Interviewer: The target is a NAC domain-containing protein from a flowering plant, and the binder is a 66-residue minibinder.

Target sequence: MMESSVPPGFRFHPTDEELVGYYLRKKVASQKIDLDVITDIDLYRIEPWDLQAERCRIGYEEQKEWYFFSHKDKKYPTGTRTNRATMAGFWKATGRDKAVYDNKSKLIGMRKTLVFYKGRAPNGHKTDWIMHEYRLESDDNRPPQASTHIISIFN

Starting binder: GIEEIVEAIAANFDAKKDAEIIYEALKQLSEEERAELKEFLRENLSIDEFLELFNEIYNLYDEDNQ

In silico complex, binder last:
């Protein structure tokens, strides 16, 4: 029953600023976050519809949004570095990246929107699964080997 | 009430001490009142203060449910 779930009425629903300015910033700086509300995942090895069963302490049954740290590792061969494919389909970027600002109007990051498609081209079918992928703006030339993102997924 | 608690916390913030106060208050509040308290805290604290407090409250919750 109380498996480290949030109290009723006090649910975890961070803003874009909170995700980037607190959680992602601390993760990239290797600072400890005393609550394990956002966990690491290899999103491209799991289907969006399996997230509740697979991973998420904050996948509390009343929430329809899931949050993870995602690590882009450059160990994959060249043919797969930009491929956001899973067994059942793929995530495709849509629209323009949106700026994320702090409360002093400083640019602190960017948010990308992706939509999940079932199948493979040319037969991919758009679903209602949406991902927001967040990255820090201030680290344009620091860790060249890997980048850490927060992702939020919702239907 | 809730507004007075939030104003006192914002005036002299201490995440661990304030989390204990809020956690005890949550026990007496309805689900709707808890959601209202969360938003008042968000509105009256900086992002770092709010999230430090939020995390401390969940640590207290986890401790009680072991």
């Amino acid at each position: 029953m109380m498996e480290s779930s949030v109290p009723p009425g006090f649910r975890f629903h961070p803003t874009d600023e909170e995700l980037v300015g607190y959680y992602l910033r601390k993760k990239v700086a290797s600072q400890k976050i005393d609550l394990d509300v956002i966990t690491d995942i290899d999103l491209y090895r799991i289907e969006p519809w399996d997230l509740q069963a697979e991973r998420c302490r904050i996948g509390y049954e009343e929430q329809k949004e899931w949050y993870f740290f995602s690590h882009k590792d450059k160990k994959y061969p060249t043919g797969t570095r930009t491929n956001r494919a899973t067994m059942a389909g793929f995530w495709k970027a849509t629209g323009r990246d949106k700026a994320v600002y702090d409360n002093k109007s400083k640019l602190i990051g960017m948010r990308k929107t992706l939509v999940f498609y079932k199948g493979r081209a040319p037969n991919g079918h758009k679903t209602d699964w949406i991902m927001h992928e967040y990255r820090l703006e201030s680290d344009d030339n620091r860790p060249p080997q890997a980048s850490t993102h927060i992702i939020s997924i919702f239907n | 009430g809730i507004e007075e608690i939030v104003e006192a916390i914002a005036a002299n913030f201490d995440a661990k001490k304030d989390a204990e106060i809020i956690y005890e208050a949550l026990k007496q509040l309805s689900e709707e009142e808890r959601a209202e308290l969360k938003e008042f805290l968000r509105e009256n604290l900086s992002i770092d203060e709010f999230l430090e407090l939020f995390n401390e409250i969940y640590n207290l919750y986890d401790e009680d449910n072991q």

Where do they meet?

Designer: The site spans the target's loop around Phe10, a helix carrying Glu18, Tyr22 and Tyr23, and loops around Leu35 and Arg57. All structures and binding outcomes here are computed predictions, not measurements.

Interviewer: Take aspartate in place of binder Lys38 and leucine in place of Phe54. Both originals touch target Phe10.

Designer: The modelled interaction gets weaker, with no reliable placement. Losing lysine's hydrogen bond to the target backbone, or the aromatic ring, may be responsible.

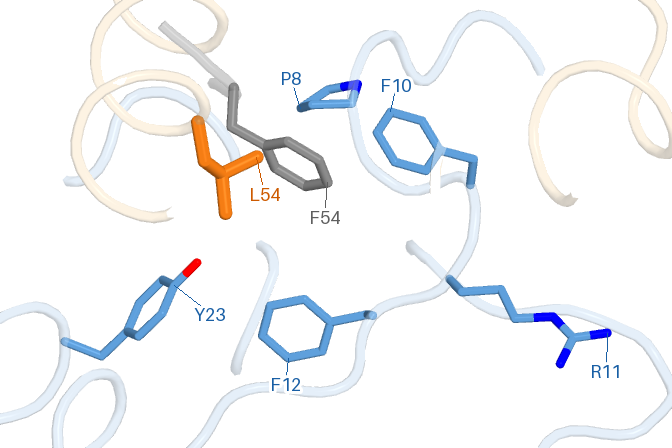
Leucine in place of Phe54 near target Phe10 and Phe12, with the old side chain gray, the new orange and target residues blue. Here and below, any dashes link polar atoms that lie close in one sampled model; the text goes by what most predictions agree on, which may be fewer bonds.

Interviewer: What about that same leucine with tyrosine in place of Asp48, which forms a salt bridge with target Arg25?

Designer: Predicted binding weakens, and the pose is uncertain. The shared leucine is a suspect, but tyrosine also removes a complementary charge.

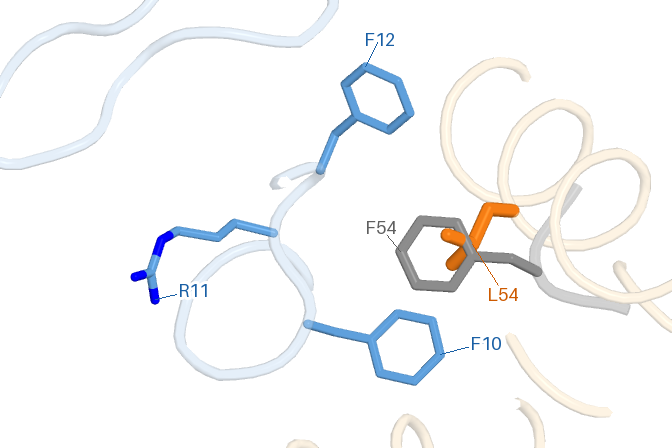
Leucine in place of Phe54, beside target Phe10, Arg11 and Phe12.

Interviewer: And isoleucine in place of Leu41, with tyrosine in place of Asn59? Leu41 grazes target Phe10, and Asn59 target Asp34 and Leu35.

Designer: The modelled interaction weakens. No dependable pose emerges, and those marginal contacts don't explain why.

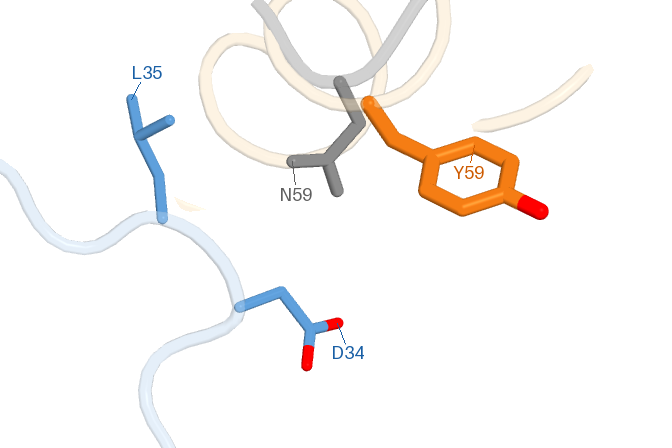
Tyrosine in place of Asn59, overlaid on the parent's pose near target Asp34 and Leu35.

Interviewer: Consider arginine in place of Leu26 and leucine in place of Tyr58. Both originals rest against target Phe10.

Designer: This variant's predicted interaction is weaker, its placement unclear. Charge may suit that hydrophobic spot poorly.

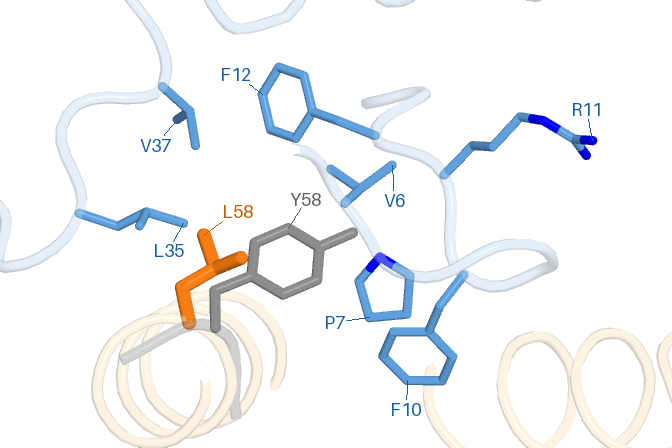
Leucine in place of Tyr58, overlaid on the parent's pose near target Val6, Phe10 and Leu35.

Interviewer: What about tyrosine in place of Phe54, which touches target Phe10 and Phe12, and histidine in place of Asn55, which touches target Leu35?

Designer: The modelled interaction gets much stronger, and this becomes the parent sequence for further changes. Tyr54 keeps the packing and hydrogen-bonds to the target backbone from Phe10 to Phe12. His55 reaches target Tyr22 and hydrogen-bonds to Tyr23. Rings combining packing with polar bonds probably suit both spots, though their contributions can't be separated.

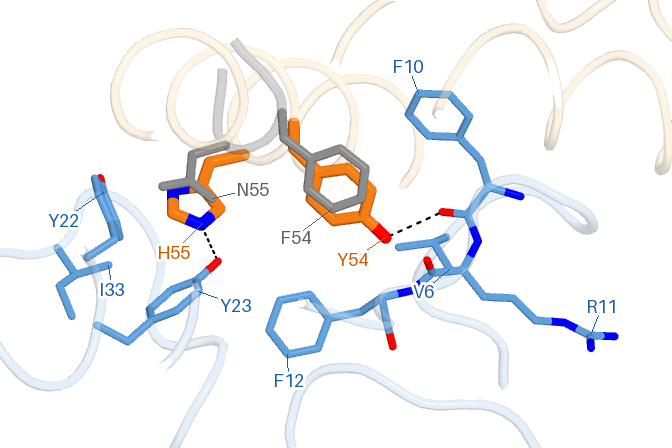
Tyrosine in place of Phe54 and histidine in place of Asn55, near target Phe10, Phe12 and Tyr23.

Interviewer: Take glutamine in place of Glu31, lysine in place of Arg34 and valine in place of Ala35. All three originals contact target Gly9.

Designer: Predicted binding gets weaker. A salt bridge to target Arg11 and hydrogen bonds to the Pro8 and Gly9 backbone disappear, probably loosening the hold on that loop.

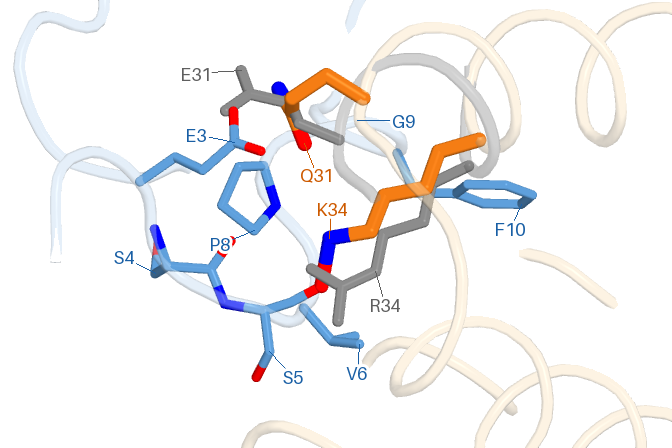
Lysine in place of Arg34 and glutamine in place of Glu31, near target Pro8 and Gly9.

Interviewer: And valine in place of Ile47, with leucine in place of Tyr58? Ile47 touches target Glu17, Glu18 and Tyr22, and Tyr58 now touches target Val6, Leu35 and Ile58.

Designer: The modelled interaction strengthens, so both changes enter the parent sequence. The smaller residues keep those contacts except Tyr22, while a hydrogen bond to target Arg57's backbone goes. They may fit more easily, but the contacts don't explain the gain.

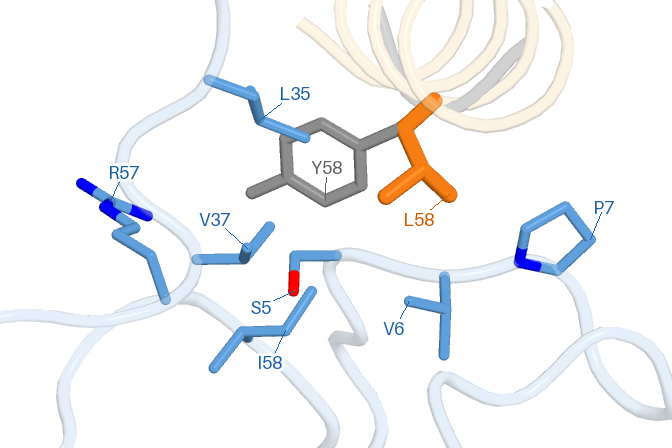
Leucine in place of Tyr58, among target Val6, Leu35 and Ile58.

Interviewer: What about asparagine in place of Arg42, which pairs with target Glu18, and serine in place of Gln66, which has no consistent contact?

Designer: The predicted interaction is much weaker, without a trustworthy pose. Removing the salt bridge seems the likelier cause.

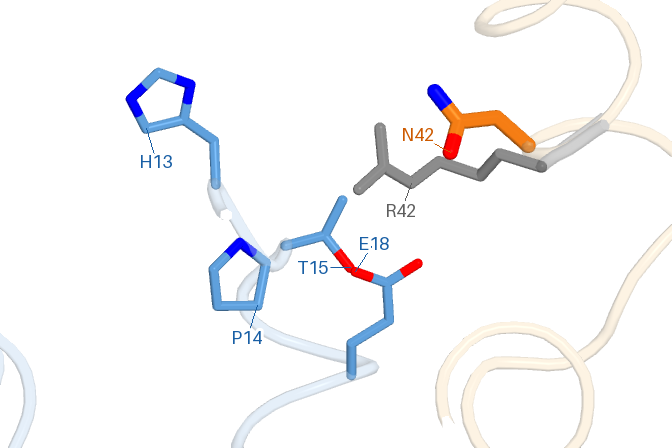
Asparagine in place of Arg42, overlaid on the parent's pose near target Thr15 and Glu18.

Interviewer: Consider serine in place of Arg42, threonine in place of Tyr54 and tyrosine in place of His55. The originals bond to the target's Glu18, Phe10 loop and Tyr23, respectively.

Designer: Modelled binding weakens sharply, and placement is uncertain. Disturbing three polar anchors together probably costs too much.

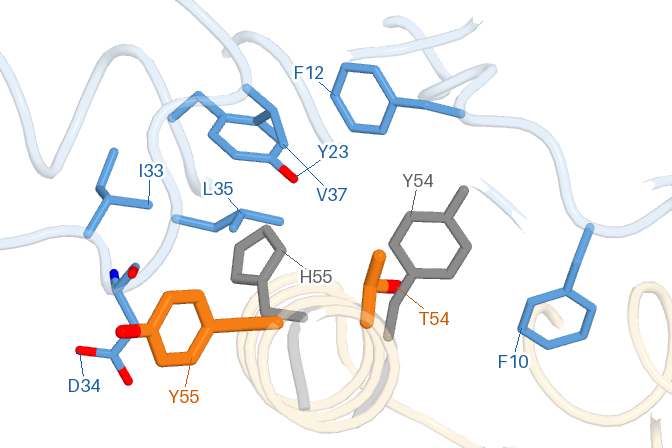
Threonine in place of Tyr54 and tyrosine in place of His55, overlaid on the parent's pose near target Phe10 and Tyr23.

Interviewer: And lysine in place of Val47, beside target Glu17 and Glu18, with valine in place of Tyr54, against target Phe10 and Phe12?

Designer: Much weaker in the prediction, with no settled pose. Lysine might complement the glutamates, but valine's side chain cannot supply tyrosine's reach or hydrogen bonds.

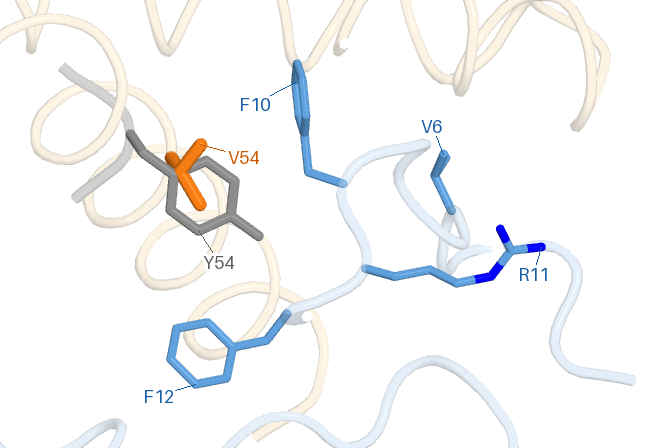
Valine in place of Tyr54, near target Phe10 and Phe12.

Interviewer: Take isoleucine in place of Leu26, glycine in place of Leu51 and arginine in place of Leu58. Their target contacts include Phe10, Tyr23 and Leu35, respectively.

Designer: The modelled interaction gets weaker. Ile26 adds target Pro7 and Arg58 pairs with target Asp36, but packing against target Glu18, Tyr23, Leu35 and Ile58 thins. That loss, and glycine's tendency to destabilize helices, probably outweigh the gains.

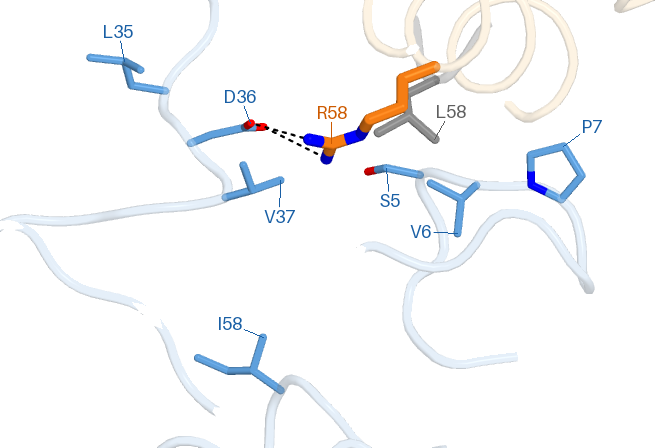
Arginine in place of Leu58, near target Val6 and Asp36.

Interviewer: What about restoring isoleucine in place of Val47, by the target's glutamates, and phenylalanine in place of Tyr54, on its Phe10 loop?

Designer: Predicted binding weakens. Ile47 regains target Tyr22, while Phe54 keeps the packing but loses the backbone hydrogen bonds, suggesting that the hydroxyl matters.

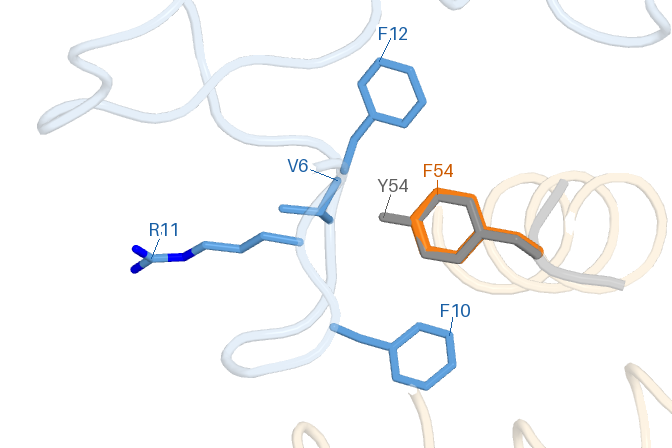
Phenylalanine in place of Tyr54, beside target Phe10, Arg11 and Phe12.

Interviewer: And tyrosine in place of Lys38, which bonds to target Arg11's backbone, with arginine in place of Val47, against target Glu17?

Designer: The modelled interaction becomes much weaker. Tyr38 keeps that bond and Arg47 gains a salt bridge to target Glu17, but contacts elsewhere with target Thr15 and Tyr22 go, as does a hydrogen bond to Gly9. The added bulk may shift the binder.

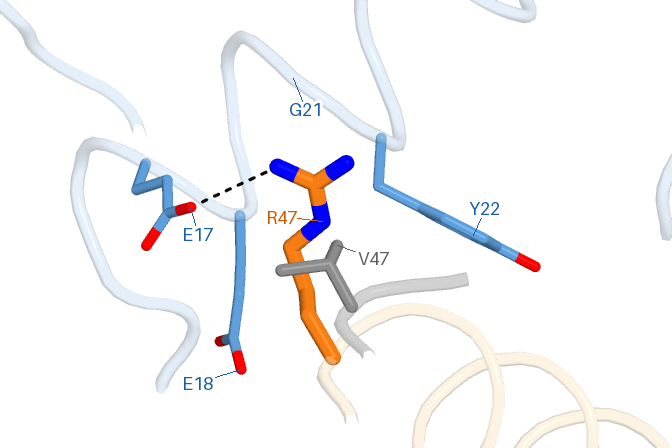
Arginine in place of Val47, near target Glu17, Glu18 and Gly21.

Interviewer: Consider tyrosine in place of Arg34, histidine in place of Leu51 and methionine in place of Tyr61. The originals touch the target's Gly9, helix and Ser5 to Pro7, respectively.

Designer: A much weaker predicted interaction results, with placement unresolved. Burying polar histidine may be costly, though any of these changes could contribute.

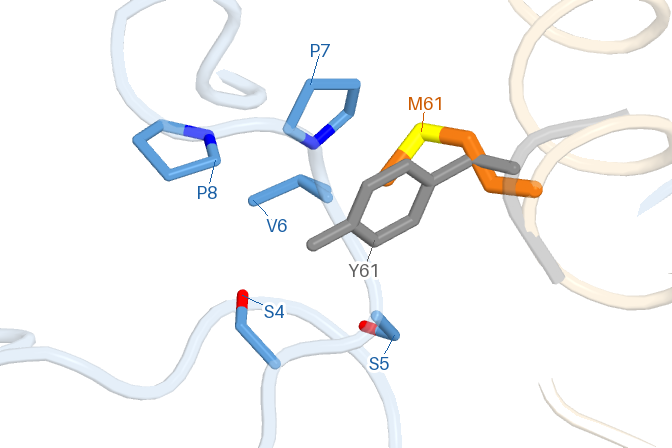
Methionine in place of Tyr61, overlaid on the parent's pose near target Ser5, Val6 and Pro7.

Interviewer: What about phenylalanine in place of both Asp48, which pairs with target Arg25, and Tyr54, which bonds to the target backbone?

Designer: Modelled binding gets far weaker, leaving no reliable pose. Phenylalanine's ring can make neither polar bond, which probably explains it.

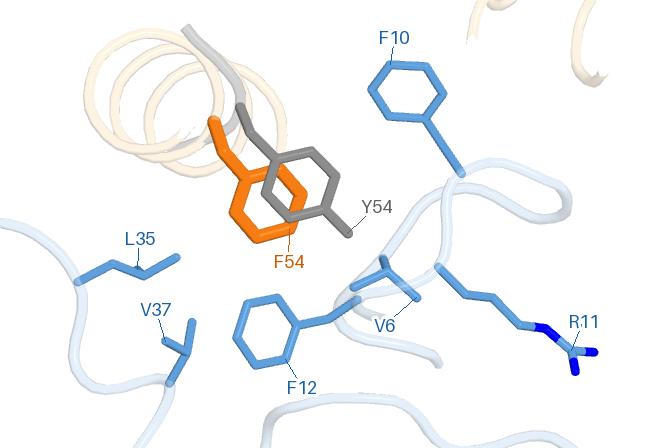
Phenylalanine in place of Tyr54, overlaid on the parent's pose near target Phe10 and Phe12.

Interviewer: Take isoleucine in place of Leu26, glutamine in place of Arg34 and lysine in place of Asn59. On the target, the first original touches Phe10, the second Pro8 and Gly9, and the third just brushes Leu35.

Designer: The modelled interaction gets stronger, and all three join the parent sequence. Ile26 adds target Pro7, Gln34 bonds to target Gly9's backbone, and Lys59 forms a salt bridge with target Asp34. Binder Gln34, Leu37 and Leu41 close around target Phe10. Both packing and charge pairing plausibly help.

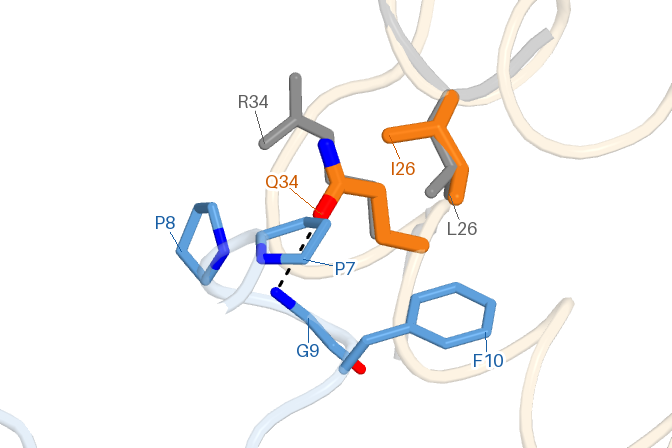
Glutamine in place of Arg34 and isoleucine in place of Leu26, near target Pro7, Gly9 and Phe10.

Interviewer: And glutamine in place of Glu52, which skims target Tyr22 and Lys26, with arginine in place of Tyr54, against target Phe10 and Phe12?

Designer: Predicted binding weakens greatly. Arg54 still bonds to target Phe10's backbone but loses its packing there and the bond to Phe12. A flexible, charged chain seems a poor substitute for the ring.

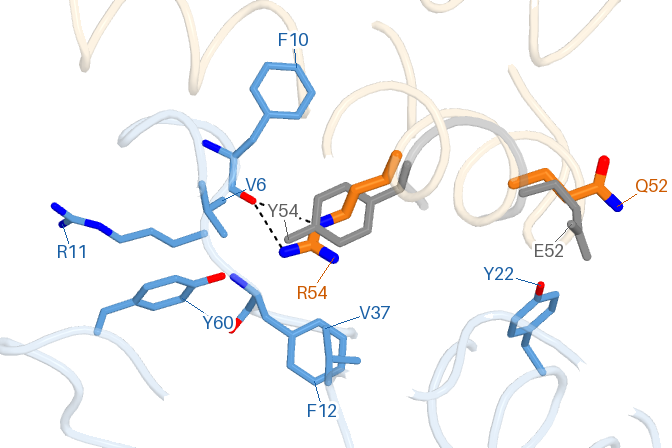
Arginine in place of Tyr54 and glutamine in place of Glu52, near target Phe10, Phe12 and Tyr22.

Interviewer: What about methionine in place of both Lys38, which contacts target Phe10 and Arg11, and Leu51, against target Glu18, Tyr22 and Tyr23?

Designer: The modelled interaction is weaker. Both methionines retain the packing, but the hydrogen bond to target Arg11's backbone disappears, as does binder Asp48's contact with target Tyr22. Either loss may matter.

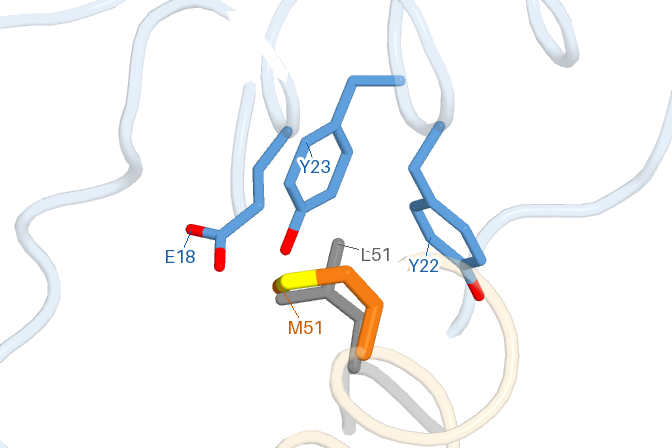
Methionine in place of Leu51, against target Glu18, Tyr22 and Tyr23.

Interviewer: Which design comes out best?

Designer: The one carrying Ile26, Gln34, Val47, Tyr54, His55, Leu58 and Lys59. Its interface is confidently predicted, and its modelled interaction is much stronger than the starting binder's.

Its sequence: GIEEIVEAIAANFDAKKDAEIIYEAIKQLSEEEQAELKEFLRENLSVDEFLELYHEILKLYDEDNQ

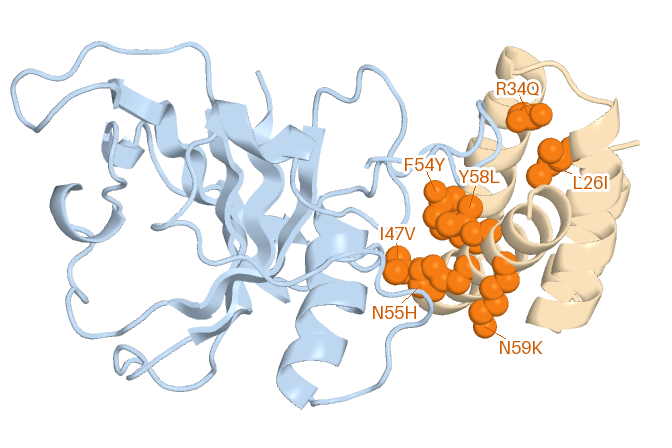
The final complex, with the target pale blue, the binder pale orange and changed side chains as orange spheres.

Interviewer: So what does this target want from a binder?

Designer: The predictions favor hydrophobic side chains at binder positions 26, 37 and 41 around target Phe10, with Gln34, Lys38 and Tyr54 hydrogen-bonding to that loop's backbone. Against the target helix, they favor compact Val47, hydrophobic Leu51 and hydrogen-bonding His55, while binder Leu58 and Tyr61 cover target Val6. Binder Arg42, Asp48 and Lys59 complement the charges of target Glu18, Arg25 and Asp34.

Because the changes come in groups, individual roles remain inferences. Still, every variant replacing Tyr54 has weaker predicted binding. The predictions also disfavor variants that replace Lys38 or Leu51, remove the salt bridges at 42 or 48, or put a long, positive side chain at 47. A new salt bridge does not appear worth having when it costs the surrounding packing and backbone hydrogen bonds.